# Designing an antibody against an archaeal ubiquitin-like domain

The target is a ubiquitin-like domain-containing protein from Archaea, possibly just one domain of it.

Target sequence: METDIEVVNARDGTSLRVDMSDDCTVDSVRKIVEEYWGERAGTYLLRNGTDIISDDTPLVGGETYYVVPMPSVSR

Starting antibody Fv: VH: EVKLEESGGGLVQPGGSMKLSCATSGFTFNDYIMDWVRQSPEKGLEWVAEIVTKEYYYATYYAESVKGRFTISRDDSKRRVYLQMNTLRAEDTGIYYCTGLDYGPGAFLYWGQGTLVTVSA VL: DVVMTQTPLSLPVSLGNQASISCRSSQSPPKNVQILNLHWYLQKPGQSPKLLIYKIDNRHSGVPDRFSGSGSGTDFTLKISRVEAEDLGVYFCSQGLQYRITFGSGTKLEIK

Predicted structure:
Amino acid sequence: METDIEVVNARDGTSLRVDMSDDCTVDSVRKIVEEYWGERAGTYLLRNGTDIISDDTPLVGGETYYVVPMPSVSR
Amino acid sequence: EVKLEESGGGLVQPGGSMKLSCATSGFTFNDYIMDWVRQSPEKGLEWVAEIVTKEYYYATYYAESVKGRFTISRDDSKRRVYLQMNTLRAEDTGIYYCTGLDYGPGAFLYWGQGTLVTVSA
Amino acid sequence: DVVMTQTPLSLPVSLGNQASISCRSSQSPPKNVQILNLHWYLQKPGQSPKLLIYKIDNRHSGVPDRFSGSGSGTDFTLKISRVEAEDLGVYFCSQGLQYRITFGSGTKLEIK
């Protein structure tokens, strides 16, 4: 398994590769998304497959995480 | 067979208006983000506008150089994309391509042949 | 907006030789972040652009394996290991984040 994750904006397919560190958390990913995509805190969800990612969820290397705008996700 | 066919280009005076149309077939149009990209000898390829899918409420985005003057829209039932261009300027001159952006690659997968827009006094 | 600087602007090459095209992004992400939406397109004479390489190093379906992409951070390269006549045209890189997309100025590949 790689130490990298992919973060994909579900709206348009733009994506980032993030190298995880011992301190890489969901909060770290949120800061990157908010800084580089301009998404505001509380306006989007993070998702892995069908699972919505909470702030307590450990990130898993090799996985893809989706940035999904709220409440526009209905399907 | 995938087809994207632009139409509506031509000669127009500065300050004028023009509406481009793109007829599409051969792919699942409703699942694709659609864009306009223009090309000129002076500026090369230049992204112009984008419209997202129904799932994301047809959100639209514009290059700063056209914001407030151009409007992108789509009609999913007809599989068509449009670009309304108002207050045209000489620097808007170029070949306008209709493009389809595929989530998988995240890239412009489908391109039309383009339609020429000439803005000249 | 991101500025994509492409070099060279014109690249004469003998058939069978290697060609190398550079693309530099003005966007400087953090060291642990790589923006993946770096793509390469080829526009052959009289044609629309067509996707060649997506997400830095992935060949689009039907693209010969003599084409390869590489790079990280702000510096990206397209290589053609053995140039063929059908490779003539203008090569464009592109990068986009936040739905805004910027193209490089293009590199015209010519046969010597």

The site spans a hairpin, whose loop (Ala10 to Asp12) leads into a strand (Gly13 to Asp19), and a helical patch including Ile32, Glu35, Tyr36 and Trp37. The heavy chain mainly meets the loop, while the light chain meets the strand and helix.

Numbering is sequential along each chain, rather than by an antibody scheme. Nothing here is measured: all structures and outcomes are computed predictions. Each round alters the current lead, initially the starting design.

## Round 1: light-chain V33D

Problem: Light-chain Val33, in CDR-L1, rests against target Leu16 and Ile32. Is predicted binding preserved, improved or reduced following V33D?

Solution: Greatly reduced, so Val33 stays. No reliable complex emerges, probably because burying a charge between hydrophobic side chains is costly.

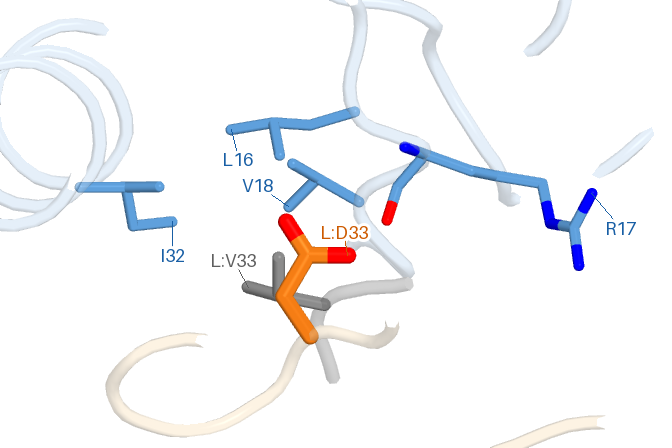
Light-chain V33D overlaid on the earlier pose near target Leu16 and Ile32, with the old side chain gray, the new orange and the target blue. Here and below, any dashes link polar atoms that lie close in one sampled model; the text goes by what most predictions agree on, which may be fewer bonds.

## Round 2: light-chain Q34W

Problem: Light-chain Gln34 lies against target Arg17, and their backbones hydrogen-bond. What is the expected outcome of Q34W?

Solution: Probably much weaker binding, so Gln34 stays. The variant has no dependable placement; the bulky indole may disturb the backbone pairing.

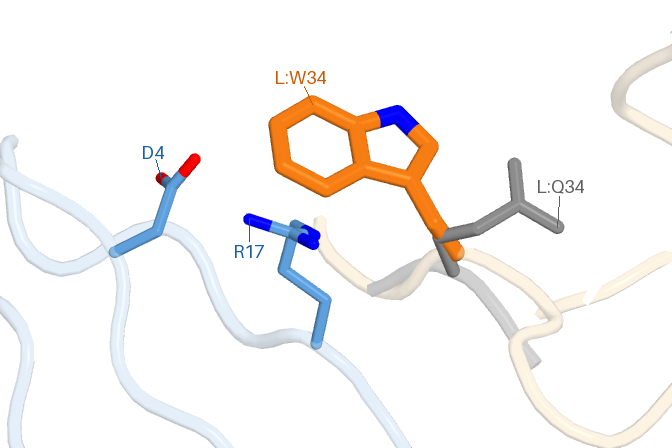
Light-chain Q34W with target Asp4 and Arg17.

## Round 3: light-chain L36H

Problem: Light-chain Leu36 touches target Glu6, Ser15, Leu16 and Arg17, pairing backbones with Ser15. With L36H, would the modelled antibody hold more firmly?

Solution: No, far less firmly, and Leu36 stays. The binding position becomes uncertain. A flat, polar ring may fit poorly where leucine nestles against the strand.

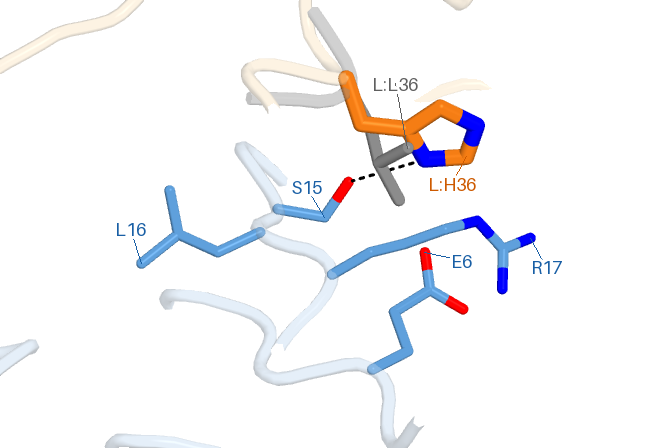
Light-chain L36H with target Glu6, Ser15, Leu16 and Arg17.

## Round 4: heavy-chain Y57F

Problem: Heavy-chain Tyr57, in CDR-H2, grazes target Pro71. Is the Y57F variant predicted to bind more poorly than the current lead?

Solution: No, about equally, so it is not adopted. Phenylalanine settles against Pro71, and light-chain Lys55 gains a hydrogen bond to target Ser15. The hydroxyl appears dispensable.

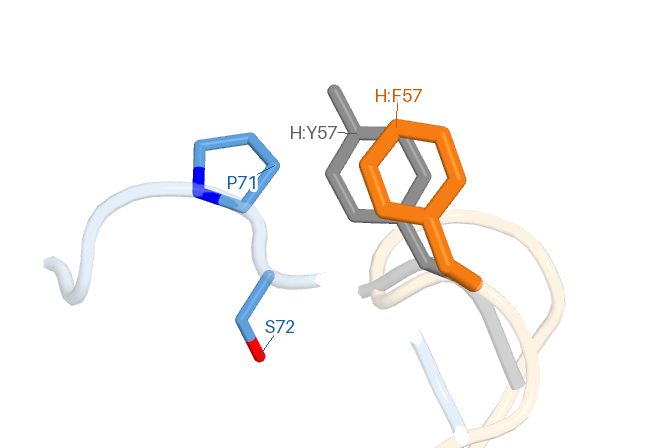
Heavy-chain Y57F with target Pro71 and Ser72.

## Round 5: light-chain Q98L

Problem: Light-chain Gln98, in CDR-L3, touches target Trp37 and hydrogen-bonds to the backbone of target Tyr36. Does Q98L preserve, improve or reduce predicted binding?

Solution: It roughly preserves it, and Gln98 stays. Leucine keeps the Trp37 contact but loses the hydrogen bond, which may contribute little.

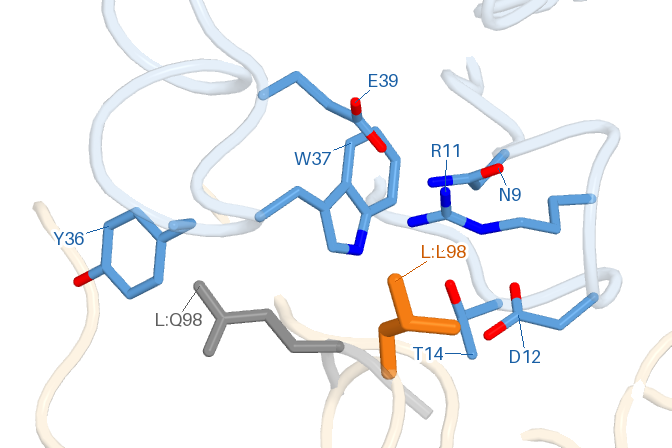
Light-chain Q98L with target Tyr36 and Trp37.

## Round 6: light-chain V33Q

Problem: Light-chain Val33 contacts target Leu16 and Ile32. What outcome is expected from V33Q?

Solution: Probably greatly diminished binding, so Val33 stays. No trustworthy complex forms. Glutamine is neutral, suggesting that polarity or extra length is trouble even without charge.

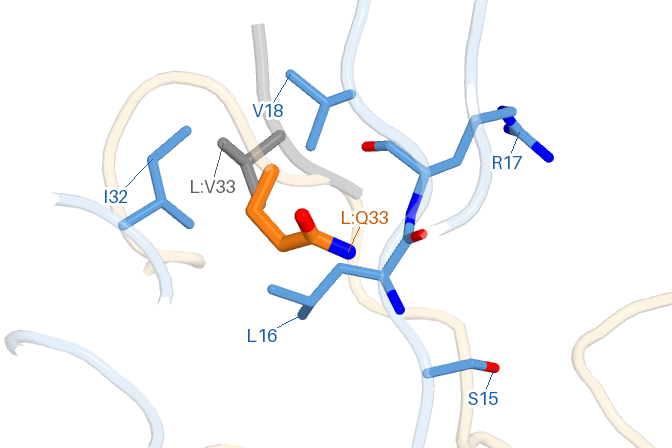
Light-chain V33Q overlaid on the earlier pose near target Leu16 and Ile32.

## Round 7: light-chain N37D

Problem: Light-chain Asn37 touches target Thr14 and hydrogen-bonds to the backbone and side chain of Ser15. Would N37D give a firmer predicted hold?

Solution: Yes, firmer, and this becomes the current lead. Aspartate keeps the Thr14 contact and the bond to Ser15's backbone, while light-chain Lys55 takes over bonding to its side chain. Heavy-chain Tyr56 and Tyr61 lose some packing on the target loop. A carboxylate may accept the backbone hydrogen bond more strongly, though the contacts leave the cause open.

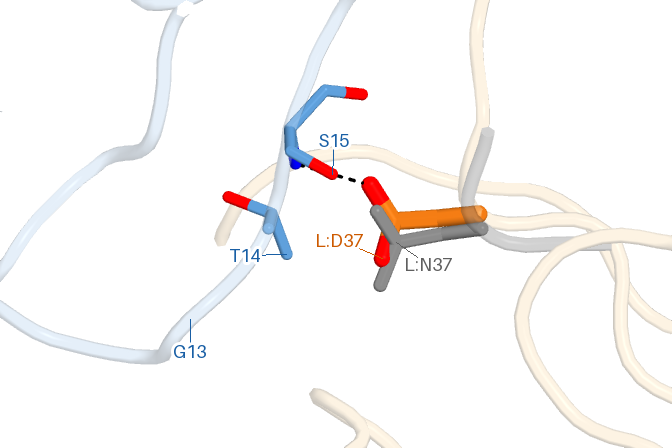
Light-chain N37D with target Gly13, Thr14 and Ser15.

## Round 8: light-chain N32Y

Problem: Light-chain Asn32 pairs backbones with target Asp19. Is the N32Y variant a poorer predicted binder than the current lead?

Solution: No, an equivalent one, and Asn32 stays. Tyrosine keeps the pairing and reaches target Ile32, while light-chain Pro29 meets target Tyr36. The backbone seems to matter more than the side chain here.

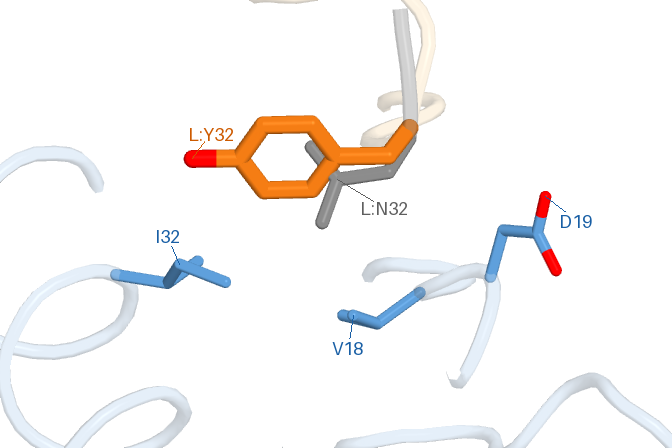
Light-chain N32Y with target Val18, Asp19 and Ile32.

## Round 9: light-chain L36I

Problem: Light-chain Leu36 contacts target Glu6 and Ser15 through Arg17. Is modelled binding preserved, improved or reduced following L36I?

Solution: Sharply reduced, so Leu36 stays. Isoleucine still touches Ser15 and Arg17 but loses Glu6, Leu16 and the backbone bond to Ser15. Light-chain Lys55 also lets go of Ser15. Isoleucine branches closer to the backbone, so this result and histidine's suggest that leucine's shape matters, beyond its hydrophobicity.

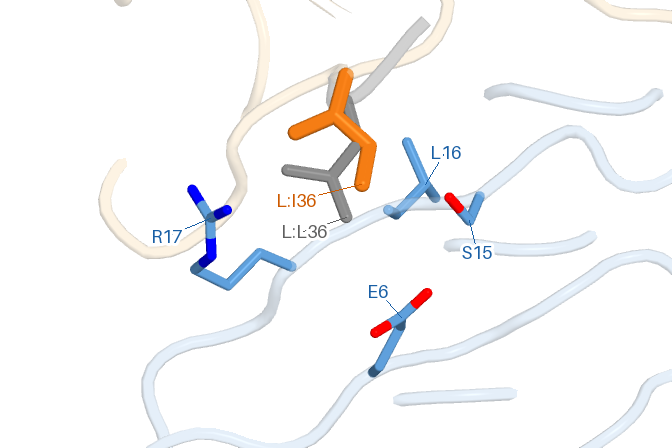
Light-chain L36I with target Glu6, Ser15, Leu16 and Arg17.

## Round 10: light-chain V33D with Asp37 present

Problem: Light-chain Val33 now leans on target Ile32 and Tyr36. What is the expected outcome of V33D in this setting?

Solution: Probably far weaker binding, and Val33 stays. Again no reliable placement emerges, consistent with a hydrophobic patch that rejects charge.

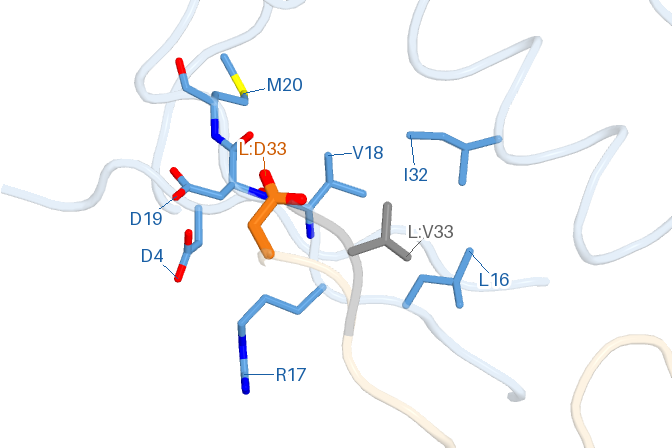
Light-chain V33D overlaid on the earlier pose near target Leu16, Val18 and Ile32.

## Round 11: heavy-chain G106A

Problem: Heavy-chain Gly106, in CDR-H3, only brushes target Asp12 and Gly13. With G106A, would the modelled antibody hold more firmly?

Solution: Yes, and the substitution joins N37D in the current lead. Alanine packs against target Gly13 and Thr14. Its methyl group probably fills a small gap and may also steady CDR-H3.

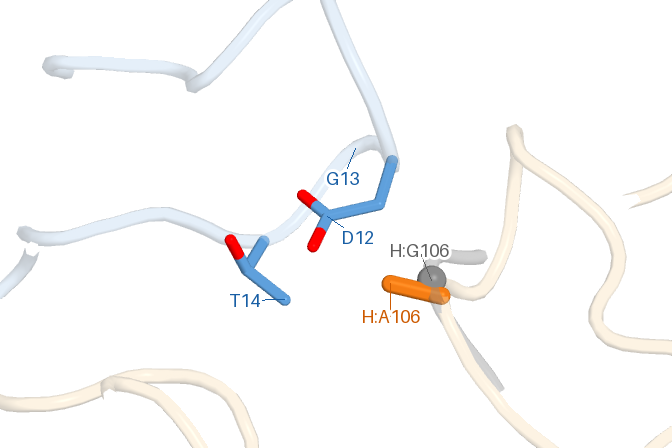
Heavy-chain G106A with target Asp12, Gly13 and Thr14.

## Round 12: light-chain K55T

Problem: Light-chain Lys55, in CDR-L2, hydrogen-bonds to target Ser15 and the backbone of Gly13. Is K55T predicted to bind more poorly than the current lead?

Solution: Yes, more poorly, so Lys55 stays. Threonine makes no lasting target contact, probably being too short, and heavy-chain Ala106 loses target Gly13. New hydrogen bonds from heavy-chain Tyr56 and Tyr103 to the backbone of target Ala10 do not compensate.

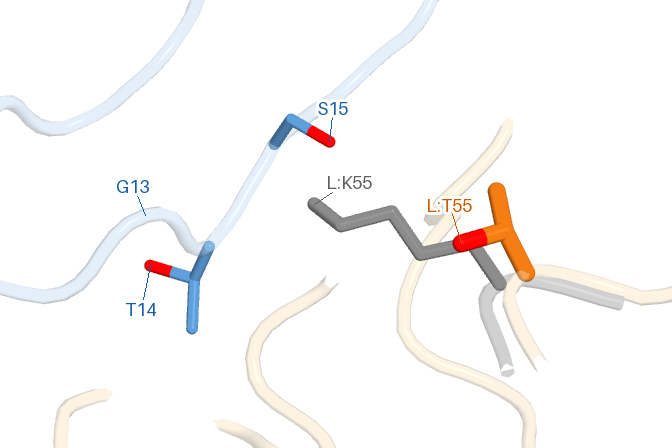
Light-chain K55T with target Gly13, Thr14 and Ser15.

## Round 13: heavy-chain Y57S

Problem: Heavy-chain Tyr57 now rests on target Pro71. Does Y57S preserve, improve or reduce predicted binding?

Solution: Binding is about preserved, and Tyr57 stays. Serine loses Pro71, while light-chain Tyr99 gains a hydrogen bond to target Arg11. As phenylalanine also makes little difference, this contact seems peripheral.

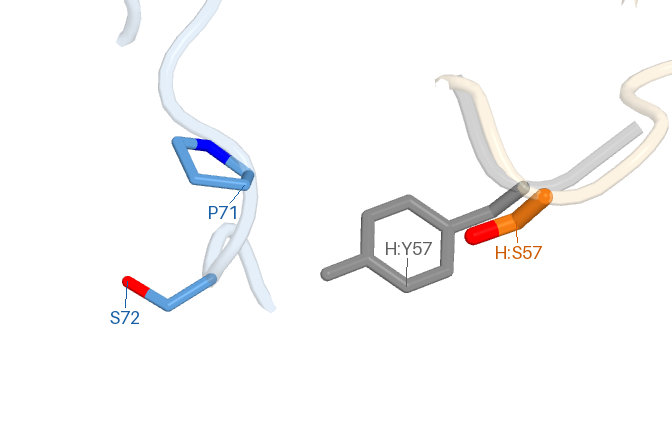
Heavy-chain Y57S with target Pro71 and Ser72.

## Round 14: heavy-chain Y103F

Problem: Heavy-chain Tyr103, in CDR-H3, covers target Ala10 through Gly13. What outcome is expected from Y103F?

Solution: Probably unchanged binding, so Tyr103 stays. Phenylalanine covers the same residues, suggesting that the ring does the work.

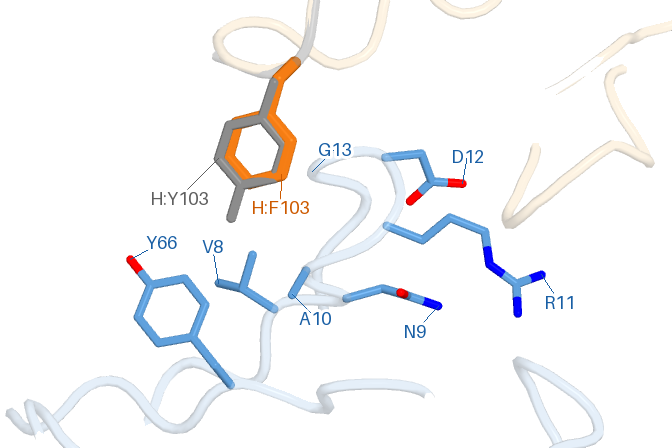
Heavy-chain Y103F with target Ala10, Arg11, Asp12 and Gly13.

## Round 15: light-chain V33N

Problem: In the current lead, light-chain Val33 touches target Ile32. Would V33N give a firmer predicted hold?

Solution: No, a far weaker one, and Val33 stays. Asparagine leaves Ile32 for target Leu16 and Val18 and hydrogen-bonds to the backbone of Asp19. Light-chain Asn32 loses its pairing with Asp19, and light-chain Leu97 loses target Leu16 and Trp37. Like aspartate and glutamine, asparagine seems too polar to anchor CDR-L1 here.

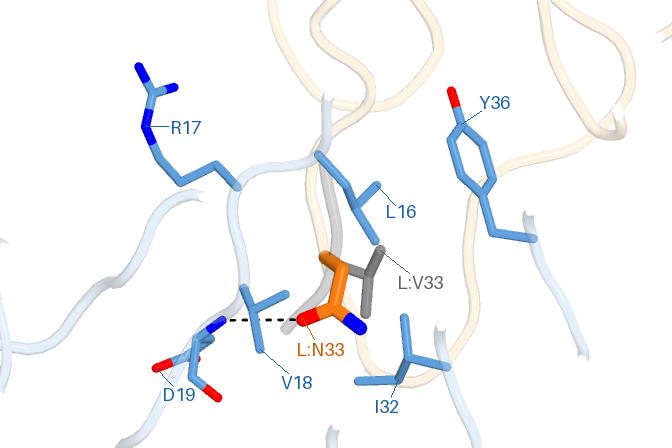
Light-chain V33N with target Leu16, Val18, Asp19 and Ile32.

## Round 16: light-chain Q98L with Asp37 and heavy-chain Ala106 present

Problem: Light-chain Gln98 now touches target Tyr36 and hydrogen-bonds to the backbone of Glu35. Is the Q98L variant a poorer predicted binder?

Solution: No, a comparable one, and Gln98 stays. Leucine pairs backbones with target Tyr36 and touches both it and Trp37, while light-chain Leu97 loses Trp37. The position appears to accept either chemistry.

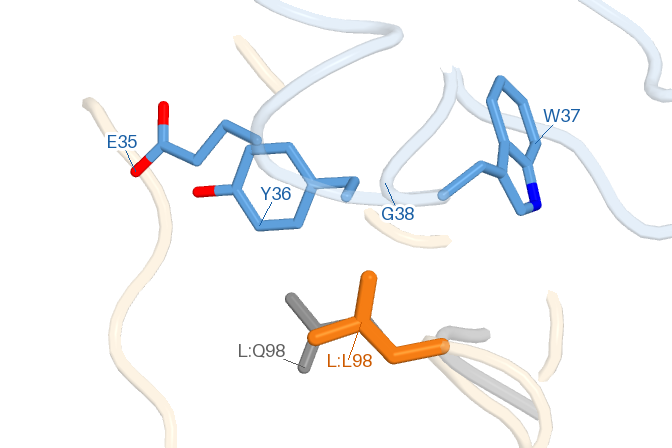
Light-chain Q98L with target Glu35, Tyr36 and Trp37.

## Round 17: heavy-chain I33V

Problem: Heavy-chain Ile33, in CDR-H1, sits against target Asp12. Is predicted binding preserved, improved or reduced following I33V?

Solution: Roughly preserved, so Ile33 stays. Valine just skims target Arg11 and Asp12, while heavy-chain Tyr56 gains packing and a hydrogen bond at target Ala10, perhaps offsetting the loss.

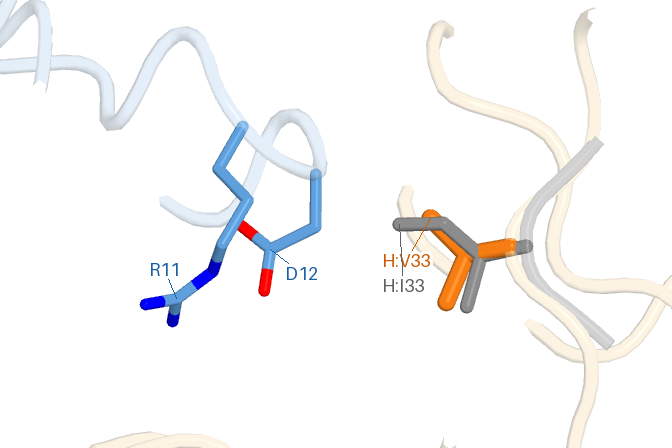
Heavy-chain I33V with target Arg11 and Asp12.

## Round 18: light-chain P30R

Problem: Light-chain Pro30, in CDR-L1, touches target Tyr36. What is the expected outcome of P30R?

Solution: Probably improved binding, and this becomes the current lead. Arginine lies along target Ile32, Glu35 and Tyr36, forming a salt bridge with Glu35 and a hydrogen bond from its own backbone to Tyr36. Light-chain Val33 also gains target Leu16 and Tyr36. The benefit plausibly combines complementary charge, a longer packing surface and a backbone NH that proline lacks.

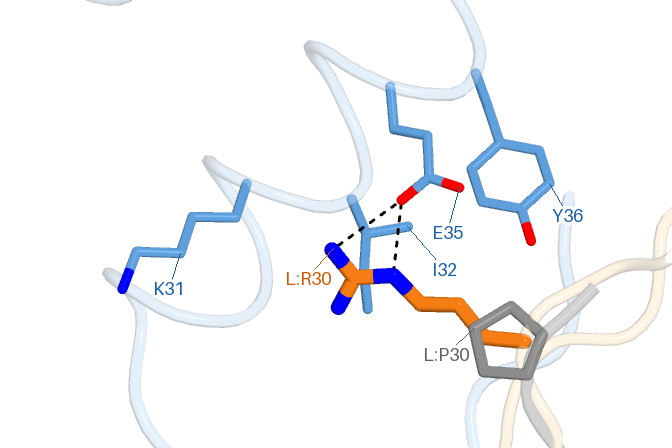
Light-chain P30R with target Lys31, Ile32, Glu35 and Tyr36.

## The final design

The best design carries light-chain N37D and P30R with heavy-chain G106A. Its interface is modelled with confidence, and its predicted binding is far better than the starting design's.

Final sequence: VH: EVKLEESGGGLVQPGGSMKLSCATSGFTFNDYIMDWVRQSPEKGLEWVAEIVTKEYYYATYYAESVKGRFTISRDDSKRRVYLQMNTLRAEDTGIYYCTGLDYGPAAFLYWGQGTLVTVSA VL: DVVMTQTPLSLPVSLGNQASISCRSSQSPRKNVQILDLHWYLQKPGQSPKLLIYKIDNRHSGVPDRFSGSGSGTDFTLKISRVEAEDLGVYFCSQGLQYRITFGSGTKLEIK

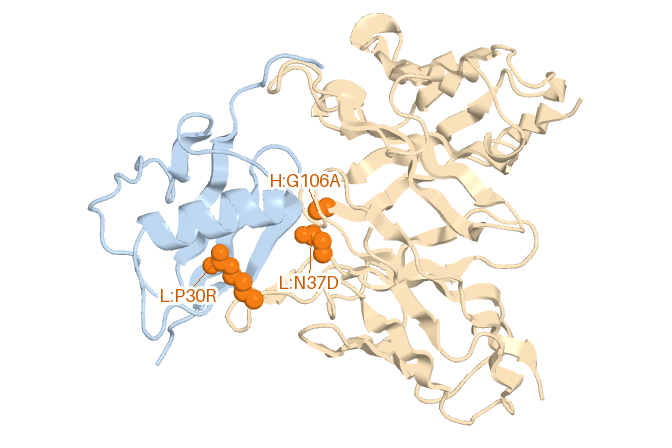
The final complex, with the target pale blue, the antibody pale orange and the substituted side chains as orange spheres.

## What this target wants

The predictions favor a CDR-L1 that pairs backbones with target Ser15, Arg17 and Asp19. Within it, they favor hydrophobic light-chain Val33 against target Leu16, Ile32 and Tyr36, and the particular shape of light-chain Leu36 along the strand.

Around that core, they favor light-chain Asp37 at target Ser15, the long hydrogen-bond donor light-chain Lys55 reaching target Gly13 and Ser15, and positively charged light-chain Arg30 beside target Glu35. Over the hairpin, a small methyl group suits heavy-chain position 106, and either tyrosine or phenylalanine suits position 103. Heavy-chain positions 33 and 57 and light-chain positions 32 and 98 tolerate the substitutions tried.

The changes to avoid, by these predictions, are all in the light chain: polar or charged residues at 33, tryptophan at 34, histidine or isoleucine at 36, and threonine at 55.